Designing a nanobody against a DUF2190 family protein

This site on a DUF2190 family protein from Chloroflexota posed a mixed chemical problem. Its strands and loops presented backbone hydrogen-bonding groups, small hydrophobic side chains and scattered charges close together, so a binder had to cover nonpolar surface without leaving buried polar groups unpartnered.

Target sequence: MGYADGHHDSPADTKDRLTRVGSKYRATPTGVADGDNVYLLVDSGGRLITRAQYRAATFKVIDAVAITAGTPATVWTPASGKTVRLLGWALSSTAGAALEFQDSGTPGTVIAQTPLLAAAGVHNSPDIGEGVALAAADNTLELDVTATSTVSGMVFGVEE

Starting nanobody (VHH): DVQLVESGGGLVQPGGSLRLSCVASGFRFGRSTMGWVRQAPGKGLEWVSDIYVDGTTEYADSVKGRFAISRDNAKNTLYLQMNRLKPEDTAVYYCARHSRDIDEGGNTYKLIAGQGTQVTVSS

This is the structural model for those sequences.
Amino acid sequence: MGYADGHHDSPADTKDRLTRVGSKYRATPTGVADGDNVYLLVDSGGRLITRAQYRAATFKVIDAVAITAGTPATVWTPASGKTVRLLGWALSSTAGAALEFQDSGTPGTVIAQTPLLAAAGVHNSPDIGEGVALAAADNTLELDVTATSTVSGMVFGVEE
Amino acid sequence: DVQLVESGGGLVQPGGSLRLSCVASGFRFGRSTMGWVRQAPGKGLEWVSDIYVDGTTEYADSVKGRFAISRDNAKNTLYLQMNRLKPEDTAVYYCARHSRDIDEGGNTYKLIAGQGTQVTVSS
């Protein structure tokens, strides 16, 4: 038994032969049983068909909390045995400040920080990709400010 | 590891003075609100004084005008100058780093404190 190779862009009457690349599951409304072999899917122009899978996020609301500079507030205590991974934030402050995200396991160590604002304003995270994990399970996420301010909004991420 | 090591306590006569020191490690001392609390024999913790990052200080009424809190951020050291000491000031004095917990529907203050230093003012 021999292999015959097909080429990409072969004539329509030529059977292309490819090394199969399987996916184990496709969450579409129809068409594939568990354990089936499938090809990577492309459209008629050869573009790969993909769908991003989002992680289930935890959101922690900060409801107009006055934070004194140098006295951090714990804003996220994970479930026992879980590690917090910070993925982003949407916050405001009532004074010109930077916001400091800190890890309770290494008090005062800043794991993420916003730009310093000259006056009251908004601190929205950029896309921080994989985010920032705290150093150990059970460590809490703390929030400090470089100038005493009332902070409102949310932080979000995952517990893993 | 967070460590707070108090020193400078001892036995002193009424009207005397002592200077307590607290050497800190394992955290950003200069960016932390620091303070002193004390515990007299058979009593609960009593707040004494705080010093904030901006250098502002606050004192309990019982020590106002007699005690002075200060810090040296280059040496990671907190100080408490205690003057005109009274027998009522006899206590174990603890250096403390303050934090606050607002998650889980609470609004509580937390303290990380050292082992303490004994101050005894004998009448």
């Amino acid at each position: 038994m021999g292999y015959a190779d097909g080429h990409h862009d072969s004539p329509a009457d030529t059977k292309d032969r490819l090394t199969r690349v399987g996916s184990k599951y496709r969450a579409t409304p129809t068409g594939v049983a568990d354990g089936d072999n499938v090809y990577l899917l492309v459209d008629s122009g050869g573009r790969l068909i993909t769908r991003a899978q989002y992680r289930a996020a935890t959101f922690k609301v900060i409801d107009a909390v006055a934070i004194t500079a140098g006295t951090p507030a714990t804003v996220w205590t994970p479930a026992s045995g879980k590690t917090v991974r910070l993925l982003g934030w949407a916050l405001s402050s009532t004074a010109g400040a930077a916001l400091e995200f800190q890890d309770s396991g290494t008090p005062g160590t800043v794991i993420a920080q916003t730009p310093l604002l000259a006056a009251a304003g908004v601190h929205n995270s950029p896309d921080i990709g994989e985010g920032v994990a705290l150093a150990a399970a059970d460590n809490t996420l703390e929030l400090d400010v470089t100038a005493t301010s009332t902070v409102s909004g949310m932080v979000f991420g995952v517990e893993e | 590891d967070v460590q707070l090591v108090e020193s400078g306590g001892g036995l002193v006569q009424p009207g005397g003075s002592l200077r307590l020191s607290c050497v800190a490690s394992g955290f950003r001392f200069g960016r932390s609100t620091m303070g002193w609390v004390r515990q007299a024999p058979g009593k609960g913790l009593e707040w004494v004084s705080d010093i904030y990052v901006d250098g502002t200080t606050e004192y309990a009424d019982s020590v106002k005008g007699r005690f002075a809190i200060s810090r040296d951020n280059a040496k990671n050291t907190l100080y408490l100058q205690m003057n005109r000491l009274k027998p009522e000031d006899t206590a174990v004095y603890y250096c403390a780093r303050h934090s606050r917990d607002i998650d889980e529907g609470g609004n509580t203050y937390k303290l990380i404190a050292g082992q303490g230093t004994q101050v005894t003012v004998s009448s």

Every structure and binding effect described here was predicted by computation, not measured. Numbering runs sequentially along each chain rather than by an antibody scheme, and residues belong to the binder unless marked as the target's.

In the starting model, residues 100 to 103 ran alongside target P72 to T77, pairing backbone to backbone. T33 hydrogen-bonded to the adjoining target loop, while R28 and R31 formed salt bridges with acidic target residues.

1. D103S ranked better than the start and became the current lead. Aspartate had formed a salt bridge with target K60 and a hydrogen bond to the backbone of target T77. Serine gave up the bridge, but still bonded to target T74 and T77 and added packing against target T74. A small polar side chain apparently could compensate for the lost charge pair.

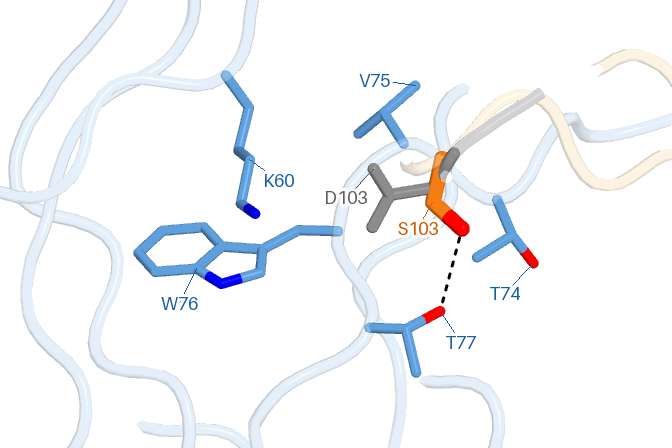
D103S is shown near target K60, T74 and T77, with the old side chain gray, the new one orange and target residues blue. Here and below, any dashes link polar atoms that lie close in one sampled model; the text goes by what most predictions agree on, which may be fewer bonds.

2. With T33H/I102Y, the predicted effect was strongly negative. T33 had bonded to target A69, G70 and T71, and I102 had rested against target V65, A73 and V75. No reliable pose emerged, so crowding by the larger rings was only a possible explanation.

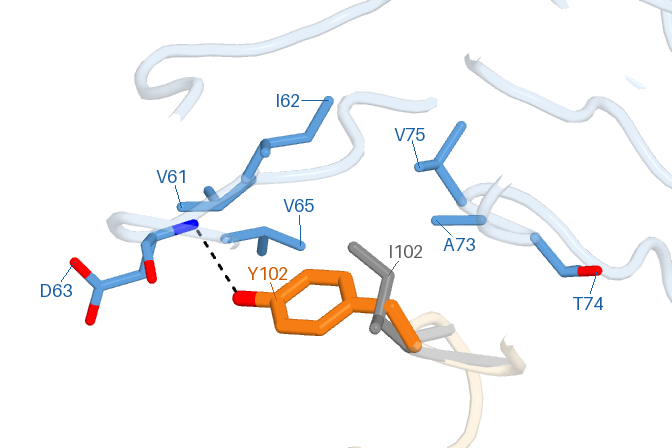
I102Y is shown near target I62, V65, A73 and V75.

3. R28K ranked worse than the current lead. Lysine kept the positive charge and lay along target P107 to T109, but lost the salt bridge to target E100 and the hydrogen bond to the target G108 backbone. R31 also lost its bond to target V145. Arginine's branched guanidinium group probably served two partners in a way that lysine could not.

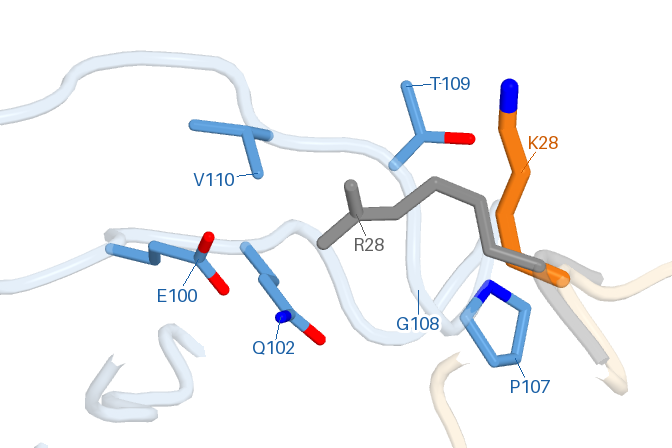
R28K is shown with target E100, P107, G108 and T109.

4. Under D101I/S103D, the modelled interface deteriorated. D101 had leaned on target T74, but the variant could not be placed with confidence. Because S103D undid the earlier gain, the effect of isoleucine remained unclear.

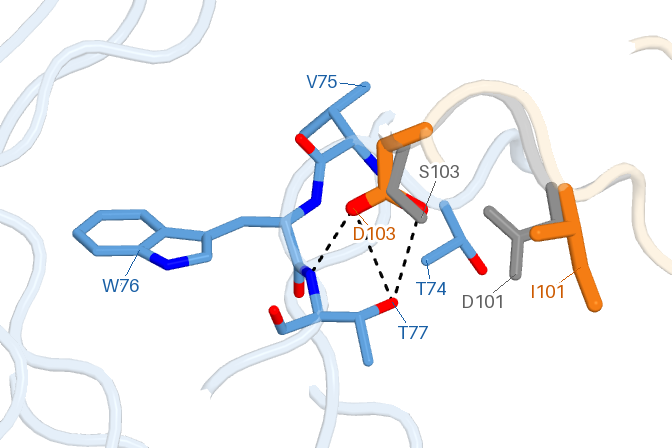
D101I and S103D are shown beside target T74 to T77.

5. S103D/E104G had a positive predicted effect, and both substitutions were carried forward. Aspartate regained its salt bridge with target K60, while neither residue at 104 made lasting target contact. The new lead differed from the start only by E104G, which pointed to glycine as the source of the gain. It may have eased the loop's turn or removed an unfavorable charge.

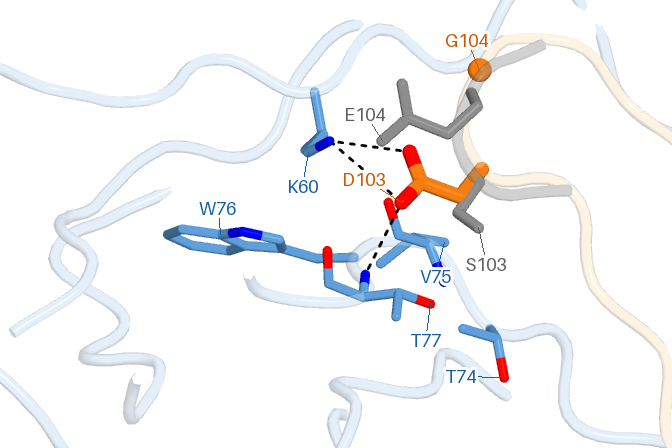
S103D and E104G are shown with target K60 and T74 to T77.

6. G26V/H98S/R100L/I102Q ranked worse. Leucine preserved the backbone pairing at 100 but lost the hydrogen bond to target A66. Glutamine at 102 touched only target V65, giving up target A73, V75 and the backbone bond to target T74. Positions 26 and 98 stayed marginal, and R97 gained bonds to target Q102 and E142. A polar amide on a hydrophobic patch was a plausible cause, though it was not isolated.

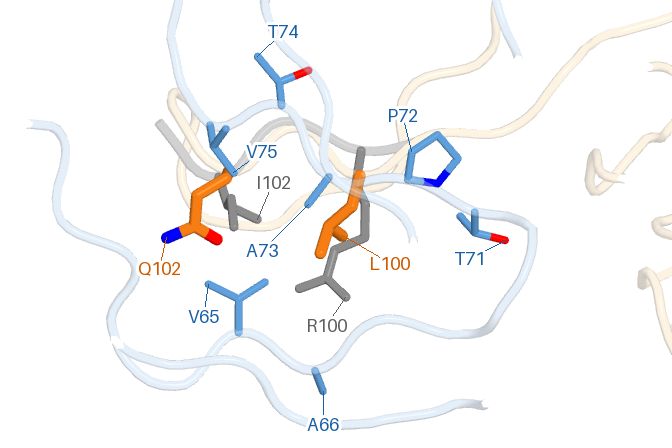
R100L and I102Q are shown near target V65, A66 and T71 to V75.

7. The substitutions F27L/G106K improved the modelled interface and entered the current lead. Leucine settled against target P107, which phenylalanine had only grazed, whereas position 106 had no persistent contact. R28 gained a backbone bond to target P107 and R97 a salt bridge to target E142, although T33 lost its bond to target A69 and R100 its packing on target T71. Neither substitution could be credited alone.

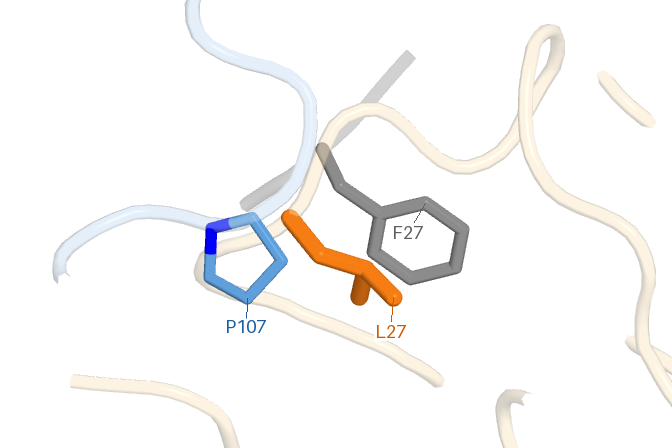
F27L is shown beside target P107.

8. R28K/D103G ranked far worse, and no dependable pose was found. The substitutions replaced the residues that had formed salt bridges with target E100 and K60. R28K had already been unfavorable alone, and removing the side chain at 103 probably compounded the loss.

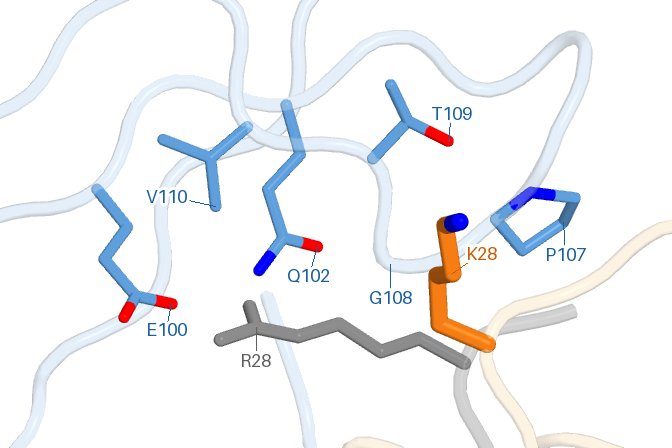
R28K is shown near target E100, Q102, P107 and G108.

9. For V53A/D101T/I102D/D103N, the predicted effect was large and negative. V53 had touched target A69, and residues 101 to 103 had lined the target strand. The new contacts could not be assigned. A carboxylate facing target I62, V65 and V75 would likely be costly to strip of water, but the other substitutions may have contributed.

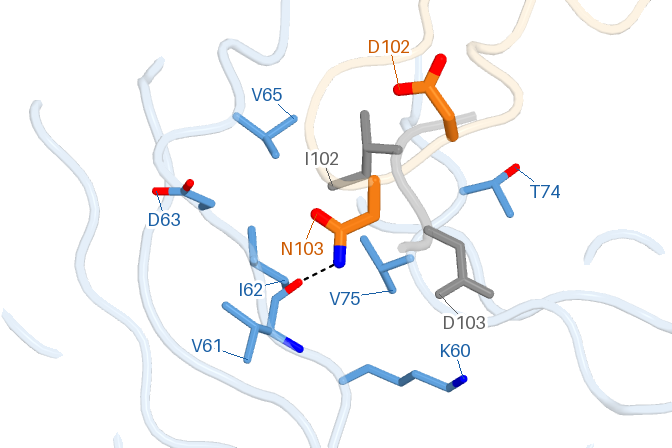
I102D and D103N are shown with target K60, I62, V65 and V75.

10. T33A/Y52R made the modelled interface deteriorate. Alanine retained the backbone pairing with target G70 but, lacking a hydroxyl, lost the side-chain bonds to target G70 and T71. Arginine lay against target T68, as tyrosine had. The missing hydroxyl offered the clearer explanation, without excluding a cost from Y52R.

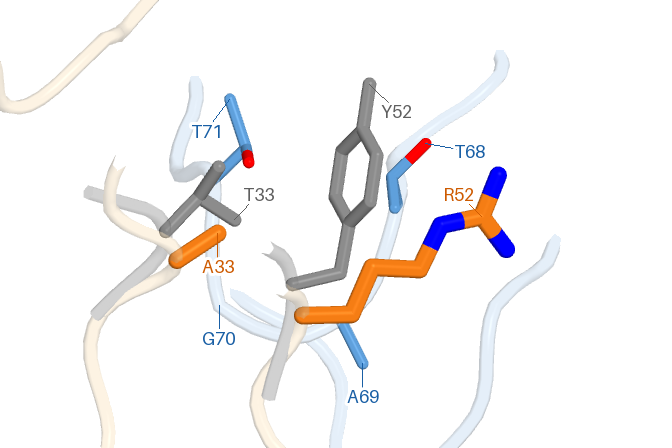
T33A and Y52R are shown beside target T68 to T71.

11. R28A/D101T/I102H/D103Q ranked much worse than the current lead. It removed the charges that had paired with target E100 and K60 and put a polar ring at the hydrophobic position 102. Without a trustworthy pose, the loss could not be divided among these changes.

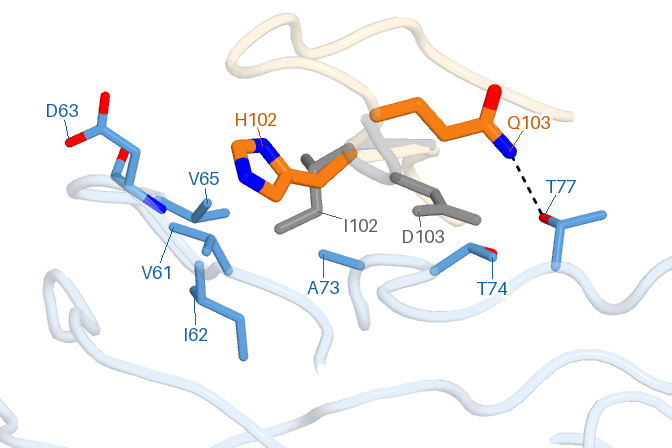
I102H and D103Q are shown near target I62, V65, T74 and T77.

12. After T33S/D103A, the modelled interface deteriorated sharply. Serine bonded to the target A69 backbone but not to target T71. Alanine kept its backbone bond to target T74 and its packing on target W76, while losing target K60, V75 and T77. Since serine at 103 had done well without the salt bridge, the lost hydrogen bonds and packing may have mattered more than charge.

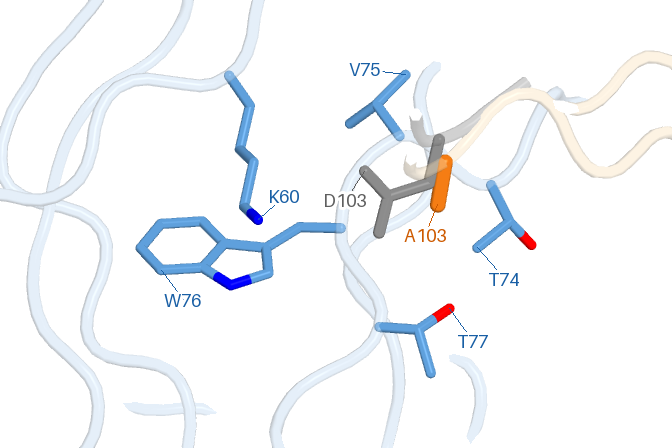
D103A is shown with target K60 and T74 to T77.

13. L27F/E58A left the ranking essentially unchanged, and the current lead stayed. Phenylalanine packed against target P107 as leucine had, and position 58 had no stable target contact. R97 lost its contacts with target P72 and E142, while R100 regained target T71. Either hydrophobic residue seemed acceptable at 27.

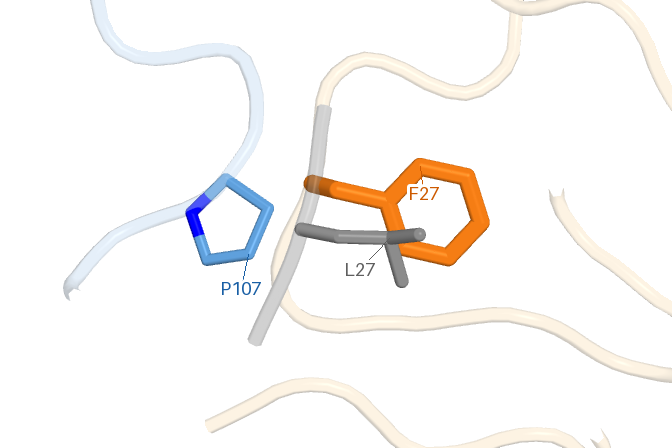
L27F is shown next to target P107.

14. The predicted effect of S32R/T33H was negative. Arginine reached target P72, and histidine still bonded to target T71, but threonine's side-chain bond to target G70 disappeared. L27's packing and R28's backbone bond at target P107 were also lost, as was R97's contact with target P72. The bulkier pair may have displaced its neighbors.

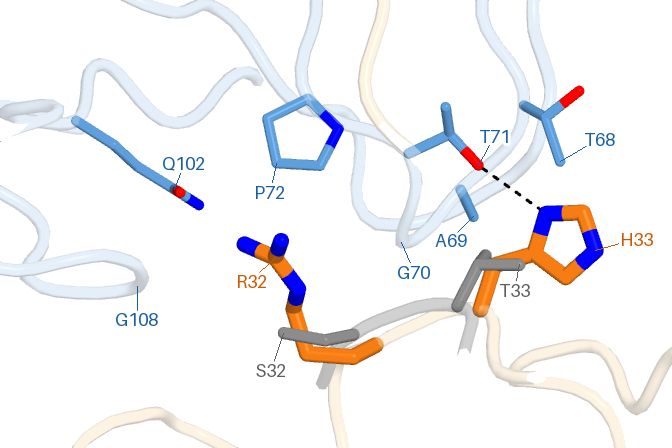
S32R and T33H are shown near target G70, T71 and P72.

15. E58K/R100F/T108I/Y109P ranked better and became the current lead. Phenylalanine gave up arginine's hydrogen bond to target A66, kept the backbone pairing, and extended the packing from target A73 to target V65, T71 and P72. Positions 58, 108 and 109 made no steady contact, although I112 now touched target P107. Broader nonpolar coverage was a plausible reason, but R100F was never tested alone.

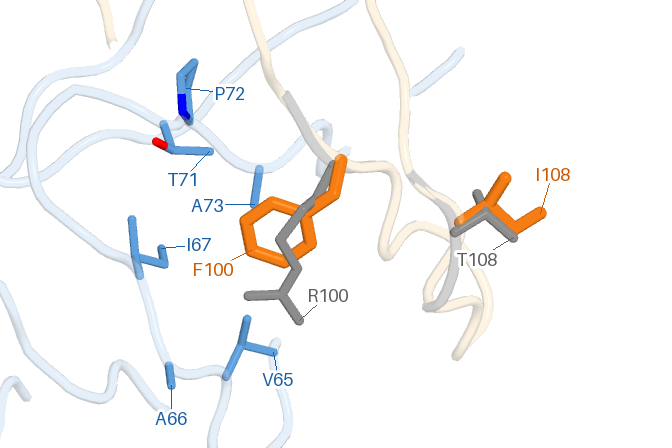
R100F and T108I are shown with target V65, A66, T71, P72 and A73.

The best design overall came from round 15 and ranked far better than the start, with a confidently predicted interface. It carried F27L/E58K/R100F/E104G/G106K/T108I/Y109P.

Final sequence: DVQLVESGGGLVQPGGSLRLSCVASGLRFGRSTMGWVRQAPGKGLEWVSDIYVDGTTKYADSVKGRFAISRDNAKNTLYLQMNRLKPEDTAVYYCARHSFDIDGGKNIPKLIAGQGTQVTVSS

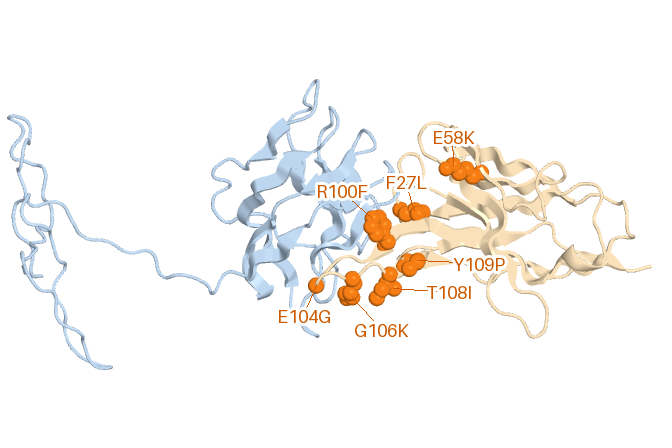
The final complex is shown with the target pale blue, the binder pale orange and the side chains that differ from the start as orange spheres.

The predictions favored a binder whose residues 100 to 103 paired with the target strand around P72 and T74. They favored isoleucine at 102 over the hydrophobic patch, with phenylalanine beside it at 100 in the best combination. Position 103 suited a small hydrogen-bonding residue, aspartate or serine, and glycine at 104 helped alongside aspartate. Elsewhere they favored arginine at 28 for target E100 and G108, threonine at 33 for target G70 and T71, and a hydrophobic residue at 27 against target P107.

The predictions argued against lysine at 28. With less certainty, because these substitutions came in groups, they also disfavored polar, charged or bulky aromatic residues at 102, alanine or glycine at 103, and each replacement tried for T33.